Refining a nanobody against a ubiquitin-like domain

An asparagine stands out at this site, a polar side chain on a helix amid valines, a leucine and an alanine, with a strand running alongside. It belongs to the target, a ubiquitin-like domain-containing protein from Chloracidobacterium. The binder is a 124-residue nanobody.

Target sequence: MSDVDITFRNENNGKEVEVTVSDDMTADAILRNLVEAGVIPNIPGATLVFRNMQLRPNQTLAQAGIVSGDTIGIFLNTRGGSAERRGQPAMGCPPRPLGA

Starting nanobody: QVQLQESGGGLVQAGGSLKLSCTASGLTSGIYALGWFRQIARKKREFVASIDLRDGSTNYLDSVKGRFIISRDDAKNTLYLQMNSLKPEDTAVYYCAAGTNSDLPSSSGRIIYWGQGTQVTVSS

This is the structural model for those sequences.
């Protein structure tokens, strides 16, 4: 395992934070740590996105091919489904907006 | 949102002193330690000092023990690094760090959050 220097970008507000994290951490462990640190609110269904692909909860940064210098998007699922999600074409990002 | 903002860096002569500050806003109870790391170009960040937010215990890089003092103003959520007897090898960009593990030198299974850094230059 190796430490990687990455940037998380909260897609709801565009804010970024630089972190060092072991590349053997899974997406769900990372999300829990981001909640505990106050980077994101504790909202169920939050996801990490890299290169237009949502990381699986048990997928590690290493398995996703993430290296130092990469930026990882955080998408927060709003309460209930949003109409903005339906019919979204391939735009390079998940179709739903983050946050409220 | 979490924010770490360093200040207090600058140019100082060898043997001199400098005090760094870091304001830590937006942090929640999931942060167990604050600390300082430093970085020389093209090298990994090196641990300098940490303070456990729960019990106040401190830890130091051996080469700075006795010269650097980490401290904290709980009311202001501000972390300080008093650097005394500075040497040219202390020249680096100093980063404020916040960790979800109280043992900041160990990052296994945990995350370290970084500020933007402040340059300290020690001239001989």
């Amino acid at each position: 395992m190796s430490d990687v220097d990455i940037t998380f970008r909260n897609e709801n507000n565009g804010k970024e934070v630089e972190v060092t994290v072991s590349d053997d951490m899974t997406a769900d462990a990372i999300l829990r740590n981001l909640v505990e640190a106050g980077v994101i609110p504790n909202i169920p269904g939050a996801t990490l996105v890299f290169r237009n692909m949502q990381l699986r909860p048990n997928q590690t940064l290493a398995q996703a091919g993430i290296v130092s210098g990469d930026t990882i998007g955080i998408f927060l699922n709003t309460r209930g489904g949003s109409a903005e999600r339906r019919g979204q074409p391939a735009m390079g990002c998940p179709p739903r907006p983050l946050g409220a | 949102q979490v924010q770490l903002q360093e200040s207090g860096g600058g140019l100082v002569q060898a043997g001199g002193s400098l005090k760094l500050s870091c304001t830590a806003s937006g942090l929640t109870s999931g942060i167990y330690a604050l600390g300082w790391f430093r970085q020389i170009a093209r090298k990994k960040r090196e641990f300098v000092a940490s303070i456990d937010l729960r019990d106040g215990s401190t830890n130091y890089l051996d080469s700075v023990k006795g010269r650097f003092i980490i401290s904290r103003d709980d009311a202001k959520n501000t972390l300080y690094l008093q650097m005394n007897s500075l040497k040219p090898e202390d020249t680096a960009v100093y980063y404020c760090a916040a960790g979800t593990n109280s043992d900041l030198p160990s990052s296994s299974g945990r995350i370290i959050y970084w500020g933007q850094g402040t340059q300290v230059t020690v001239s001989s």

Numbering runs sequentially along each chain rather than by an antibody scheme. All structures and outcomes here are computed, and none has been confirmed by experiment.

That asparagine is the target's N33. At the start, the binder's CDR1 loop meets the helix at E36 and A37, while its I112 and W114 pair backbone to backbone with the target's strand at T20 and E18. Each variant is made from the best design so far, called the template, and compared with it.

We begin with S108T in CDR3, where the serine only grazes the target's M1 and S22. Following this change, predicted binding is essentially unaltered, and the template stays. The threonine still brushes S22, and its extra methyl group apparently finds little to do.

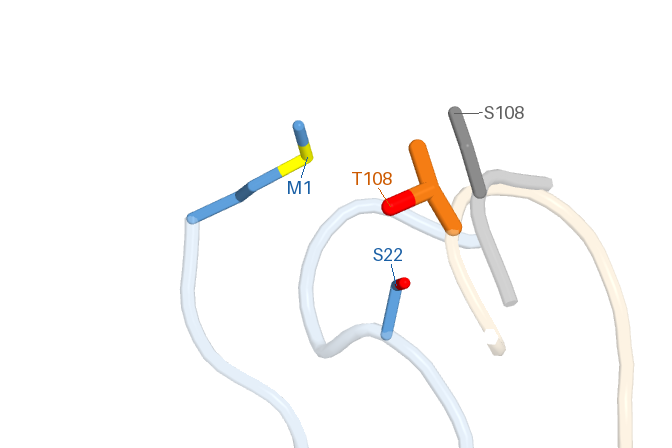
S108T near the target's M1 and S22, with the old side chain in gray, the new one in orange and target residues in blue. Dashes in these pictures mark polar contacts in a single prediction; a bond that most other predictions lack is treated as absent in the text.

G30A+Y113G changes both loops. G30 in CDR1 shares a backbone hydrogen bond with the target's E36, while Y113 in CDR3 lies against V19, L34, A37 and V39 and hydrogen-bonds to the backbone of N33. In this variant, the modelled association is weaker than in the template, which is kept. No reliable pose emerges. Removing a large ring from a hydrophobic patch is a plausible cause, but G30A may contribute.

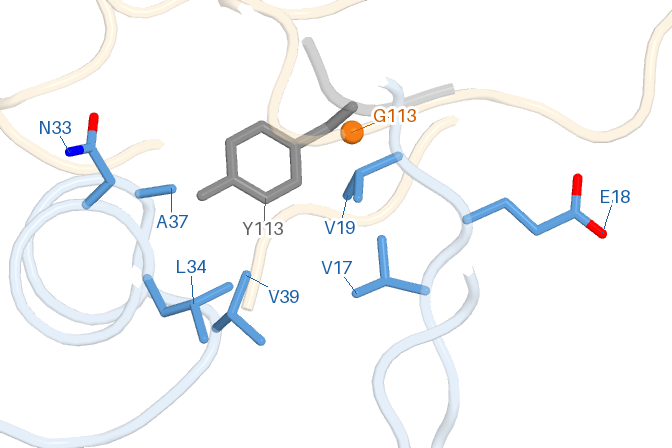
Y113G, laid onto the template's pose, with the target's V19, N33, L34, A37 and V39.

Y32K replaces a CDR1 tyrosine that has no lasting contact with the target. The variant is predicted to bind more readily and becomes the template. The lysine makes no lasting contact either, though the backbone of the binder's G109 gains a hydrogen bond to the target's S22. Any benefit seems indirect, perhaps through the way the loops settle.

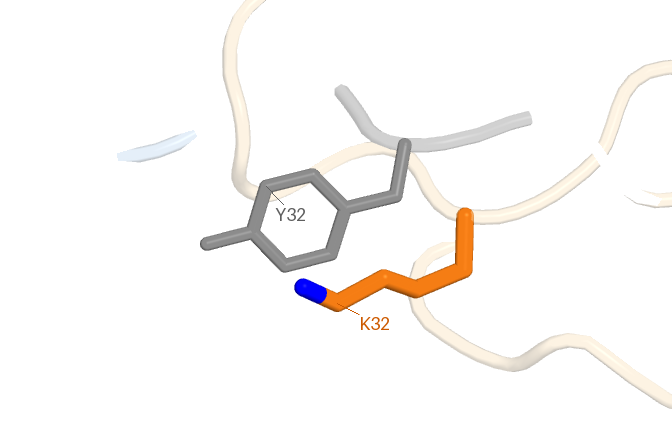
Y32K, with no target residue close enough to be drawn.

Y113H puts a smaller, more polar ring in place of the tyrosine covering the target's V19, L34, A37 and V39. Following this change, predicted binding is greatly reduced, and it is discarded. The complex cannot be placed with confidence. This single change suggests that the patch needs a large, mostly nonpolar partner, and that a ring alone is not enough.

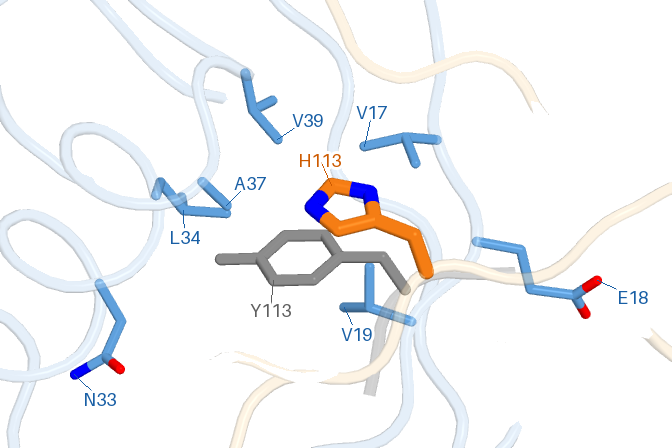
Y113H among the target's V17, V19, N33, L34, A37 and V39.

S107P+G109N alters CDR3 residues whose backbones both hydrogen-bond to the target's S22. In this variant, the computed interaction is stronger, so both changes enter the template. N109 keeps its bond to S22, while P107 only skims the target's M1, D3 and S22. Proline restricts the backbone and asparagine suits turns, so the loop may be better shaped, but their contributions cannot be separated.

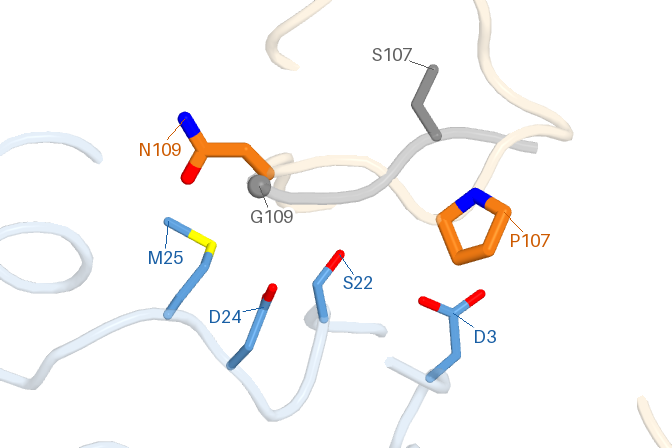
S107P+G109N beside the target's D3, S22, D24 and M25.

N109T replaces that asparagine, with its backbone bond to the target's S22. The variant is expected to associate less readily, and N109 stays. The threonine rests against the target's M25, but the hydrogen bond is gone. Glycine and asparagine both adopt turn conformations that are awkward for a beta-branched residue, which may explain the result.

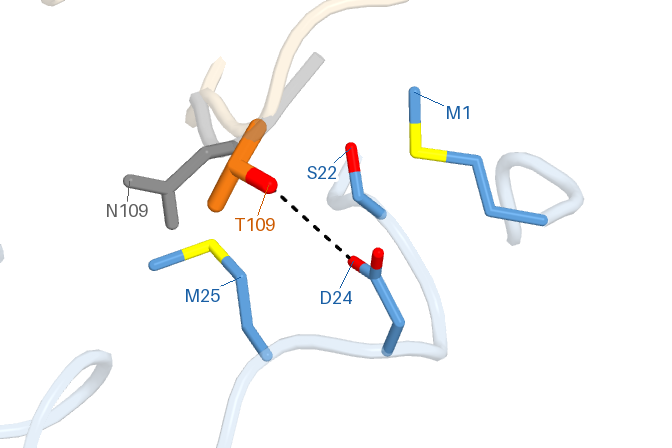
N109T near the target's S22, D24 and M25.

I31T changes a CDR1 isoleucine that, in this template, only lightly touches the target's A37. Following the change, predicted binding is reduced, so the isoleucine is retained. The threonine has no persistent contact. A smaller, more polar side chain probably covers the alanine's methyl group less well.

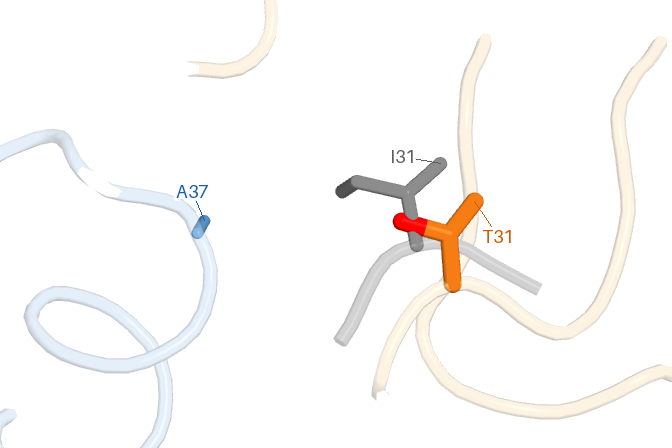
I31T opposite the target's A37.

A33S adds a hydroxyl group at a CDR1 position that does not engage the target. In this variant, the modelled association is stronger, and it becomes the template. The serine also makes no steady contact, and the binder's V2 stops resting on the target's A37. The contacts do not explain the gain.

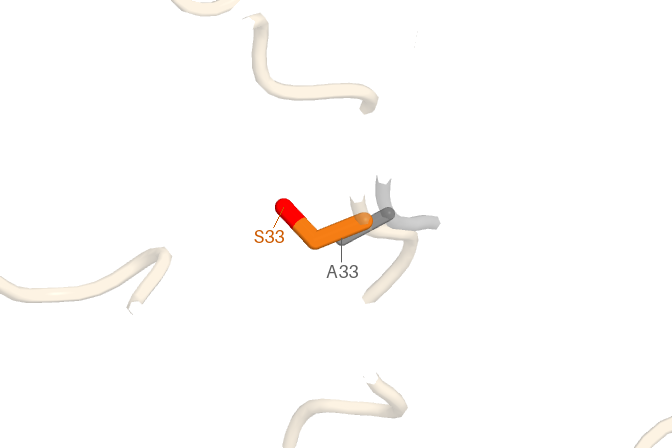
The binder's A33S change, with no target residue near enough to be drawn.

P107V+I111P+Y113M changes CDR3 more broadly. P107 grazes the target's D3 and S22, I111 nestles among V19, V21, M25, I30 and N33, and Y113 covers V17, V19, L34, A37 and V39. The variant is predicted to bind far less readily and is dropped. V107 has no steady contact, P111 retains only V19 and N33, and M113 misses L34. The binder's T100 and N109 lose their hydrogen bonds to the target's N33 and S22. New contacts from its V2 and I31 evidently fail to compensate. Thinner hydrophobic packing is a likely cause, though no one change can be blamed.

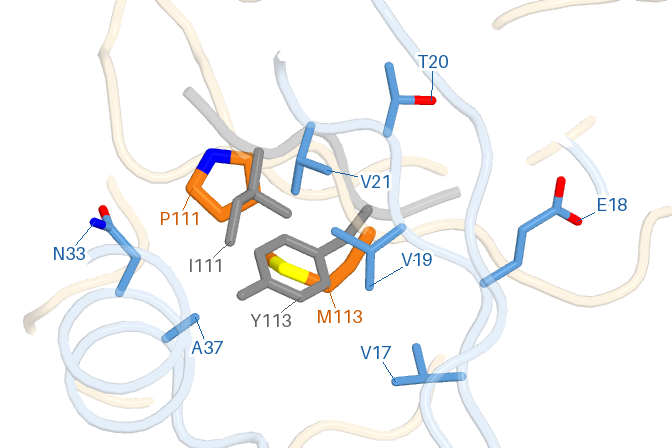
I111P+Y113M with the target's V17, V19, V21, N33 and A37.

P107L+I111F+I112P again changes the proline near the target's D3 and S22 and the isoleucine between strand and helix. It also replaces I112, which touches the target's T20 and pairs with its backbone. Following these changes, predicted binding is sharply reduced, and the template stands. No trustworthy pose is found. Proline lacks the amide hydrogen used in strand pairing, and phenylalanine may crowd the pocket, so several explanations remain open.

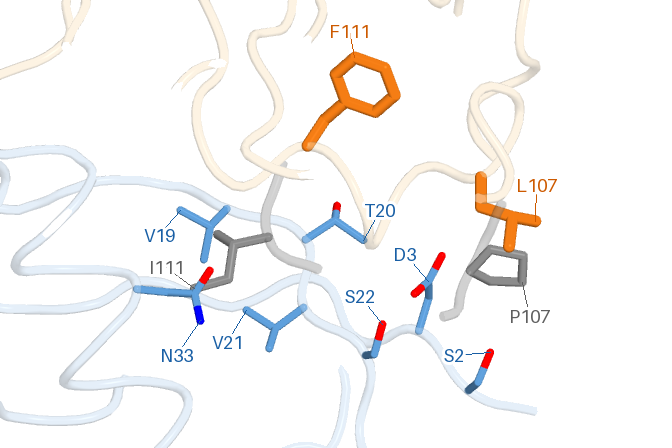
P107L+I111F, laid onto the template's pose, near the target's D3, V19, V21, S22 and N33.

S29D+T100L+S102Y combines changes in CDR1 and CDR3. Neither serine holds a contact with the target, while T100 hydrogen-bonds to its N33. In this variant, the computed interaction is much stronger, and all three changes join the template. L100 lies across the target's N33, E36 and A37, whereas D29 and Y102 make no steady contact. Elsewhere, the binder's V2 pairs with the backbone of G38, its I31 settles on A37, and its R45 forms a salt bridge with D5. Losses include the binder's N109 bond to S22 and its R110 salt bridge to D3. Leucine's coverage of the helix is an attractive explanation, but this variant alone cannot establish it.

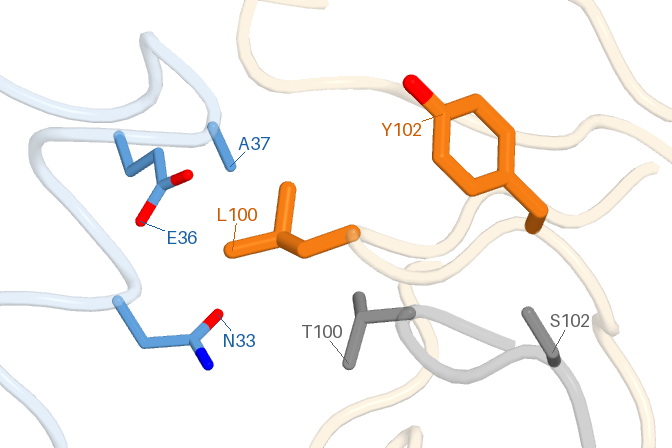
T100L+S102Y with the target's N33, E36 and A37.

L100Y places an aromatic ring where leucine covers the target's N33, E36 and A37. The variant is expected to associate far less readily, so L100 remains. Tyrosine reaches N33 and E36 but not A37, and the binder's R45 loses its salt bridge to the target's D5. The rigid ring probably fits the helix surface less closely.

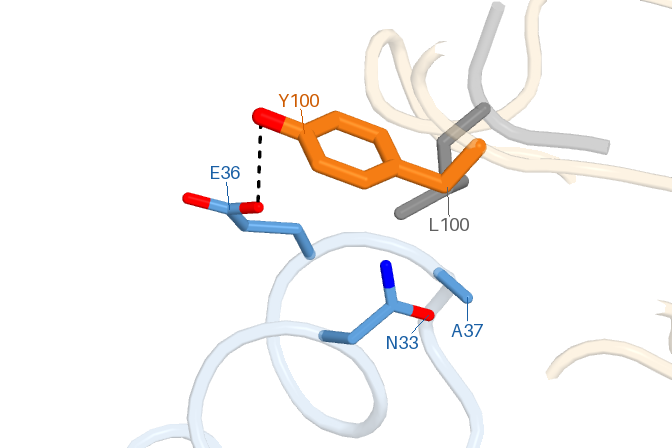
L100Y against the target's N33, E36 and A37.

G26R introduces a long, charged side chain at a CDR1 position with no stable target contact. Following this change, predicted binding is about the same, and the template is kept. The arginine finds no lasting partner, although the binder's Q1 now touches the target's V39. The position appears to lie outside the working interface.

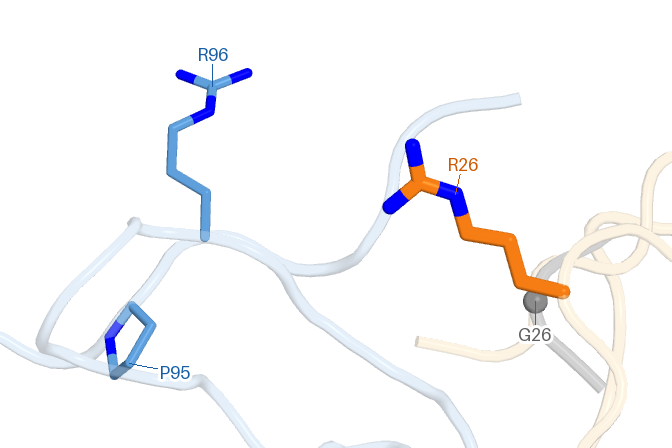
G26R with the target's P95 and R96.

L100T returns the leucine on the target's N33, E36 and A37 to threonine, leaving the binder's D29 and Y102 in place. In this variant, the modelled association is much weaker, and leucine is retained. The hydrogen bond to N33 returns, as do the binder's N109 and R110 links to S22 and D3. Its V2, R45 and R110 lose their links to G38, D5 and D24, respectively. This reversal isolates position 100 and suggests that well-fitted nonpolar coverage of the helix is worth more than the hydrogen bond.

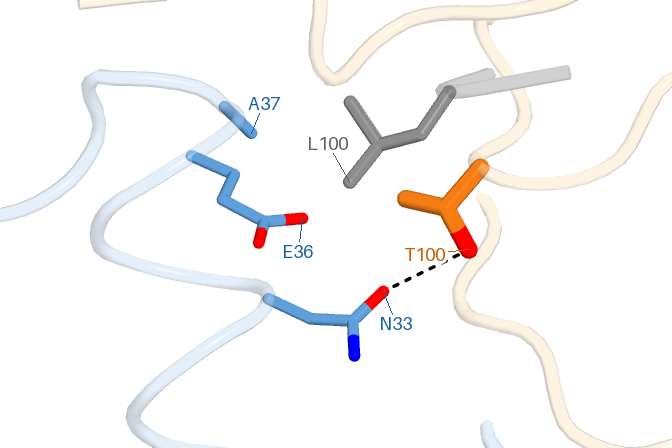
L100T beside the target's N33, E36 and A37.

I111Y enlarges the side chain enclosed by the target's V19, V21, M25, I30 and N33. The variant is predicted to bind far less readily and is set aside. It yields no dependable pose. Tyrosine is probably too bulky, and its hydroxyl poorly suited to this largely nonpolar pocket.

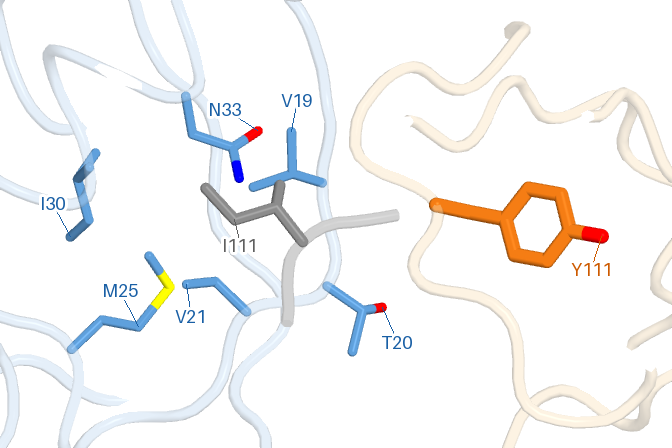
I111Y, laid onto the template's pose, among the target's V19, V21, M25, I30 and N33.

R110M+I111L+I112K rewrites a continuous stretch of CDR3. R110 hydrogen-bonds to the target's S22, forms a salt bridge with D24 and leans on M25. I111 fills the pocket beside it, and I112 pairs with the backbone of T20. Following these changes, predicted binding is greatly reduced, and none is kept. The pose is too uncertain to read. Methionine cannot form the salt bridge and leucine branches differently from isoleucine, but the variant does not show which change matters.

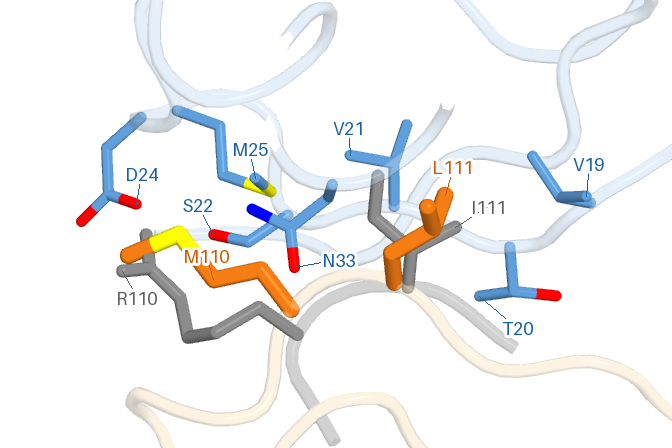
R110M+I111L near the target's V19, V21, S22, D24 and M25.

I111Q offers a polar side chain of similar size to the pocket formed by the target's V19, V21, M25, I30 and N33. In this variant, the computed interaction is much weaker, so isoleucine stays. Glutamine touches only N33, and the binder's Y113 loses a hydrogen bond to that residue. Together with the other changes at position 111, this suggests that the pocket selects for both shape and hydrophobicity.

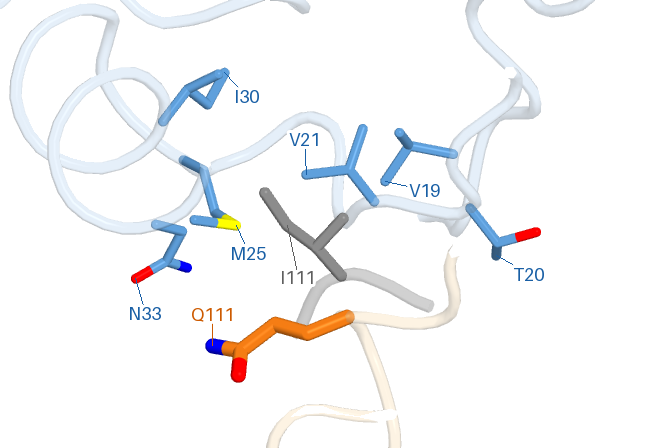
I111Q with the target's V19, V21, M25, I30 and N33.

The best design overall carries S29D+Y32K+A33S+T100L+S102Y+S107P+G109N. It is predicted to bind far better than the starting nanobody, with a confidently modelled interface.

Final nanobody: QVQLQESGGGLVQAGGSLKLSCTASGLTDGIKSLGWFRQIARKKREFVASIDLRDGSTNYLDSVKGRFIISRDDAKNTLYLQMNSLKPEDTAVYYCAAGLNYDLPSPSNRIIYWGQGTQVTVSS

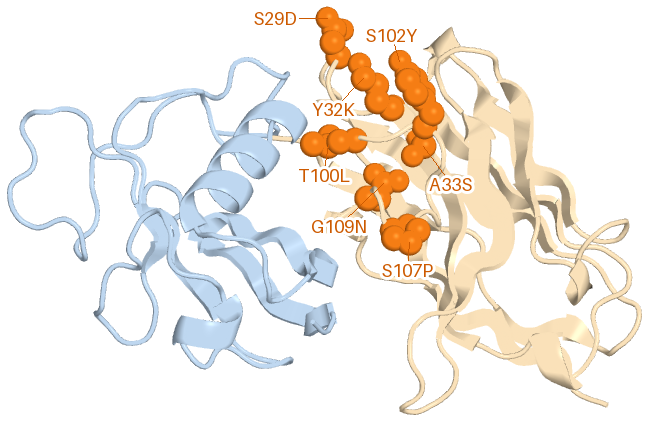
The final complex, with the target in pale blue, the binder in pale orange and side chains that differ from the start as orange spheres.

The predictions favor a binder that pairs with the target's strand and fills the hydrophobic space between strand and helix. Its position 111 is best served by a compact, branched isoleucine against V19, V21, M25, I30 and N33, and position 113 by a large tyrosine over V17, V19, L34, A37 and V39. On the helix, they favor leucine at binder position 100 across N33, E36 and A37, supported by isoleucine at position 31.

Around this core, the favored model pairs the backbones of the binder's R110, I112 and W114 with the target's S22, T20 and E18. The binder's R110 and R45 supply positive charge, the former to the target's D24 and the latter to D5 and E18, although neither is tested alone.

The predictions argue against polar or oversized side chains at binder position 111, histidine at 113, threonine or tyrosine at 100, and threonine at 31 or 109. Proline in the pairing strand is also suspect, though it appears only in combinations. Positions 26 and 108 tolerate the changes tried, while lysine at 32 and serine at 33 are favored without steadily touching the target.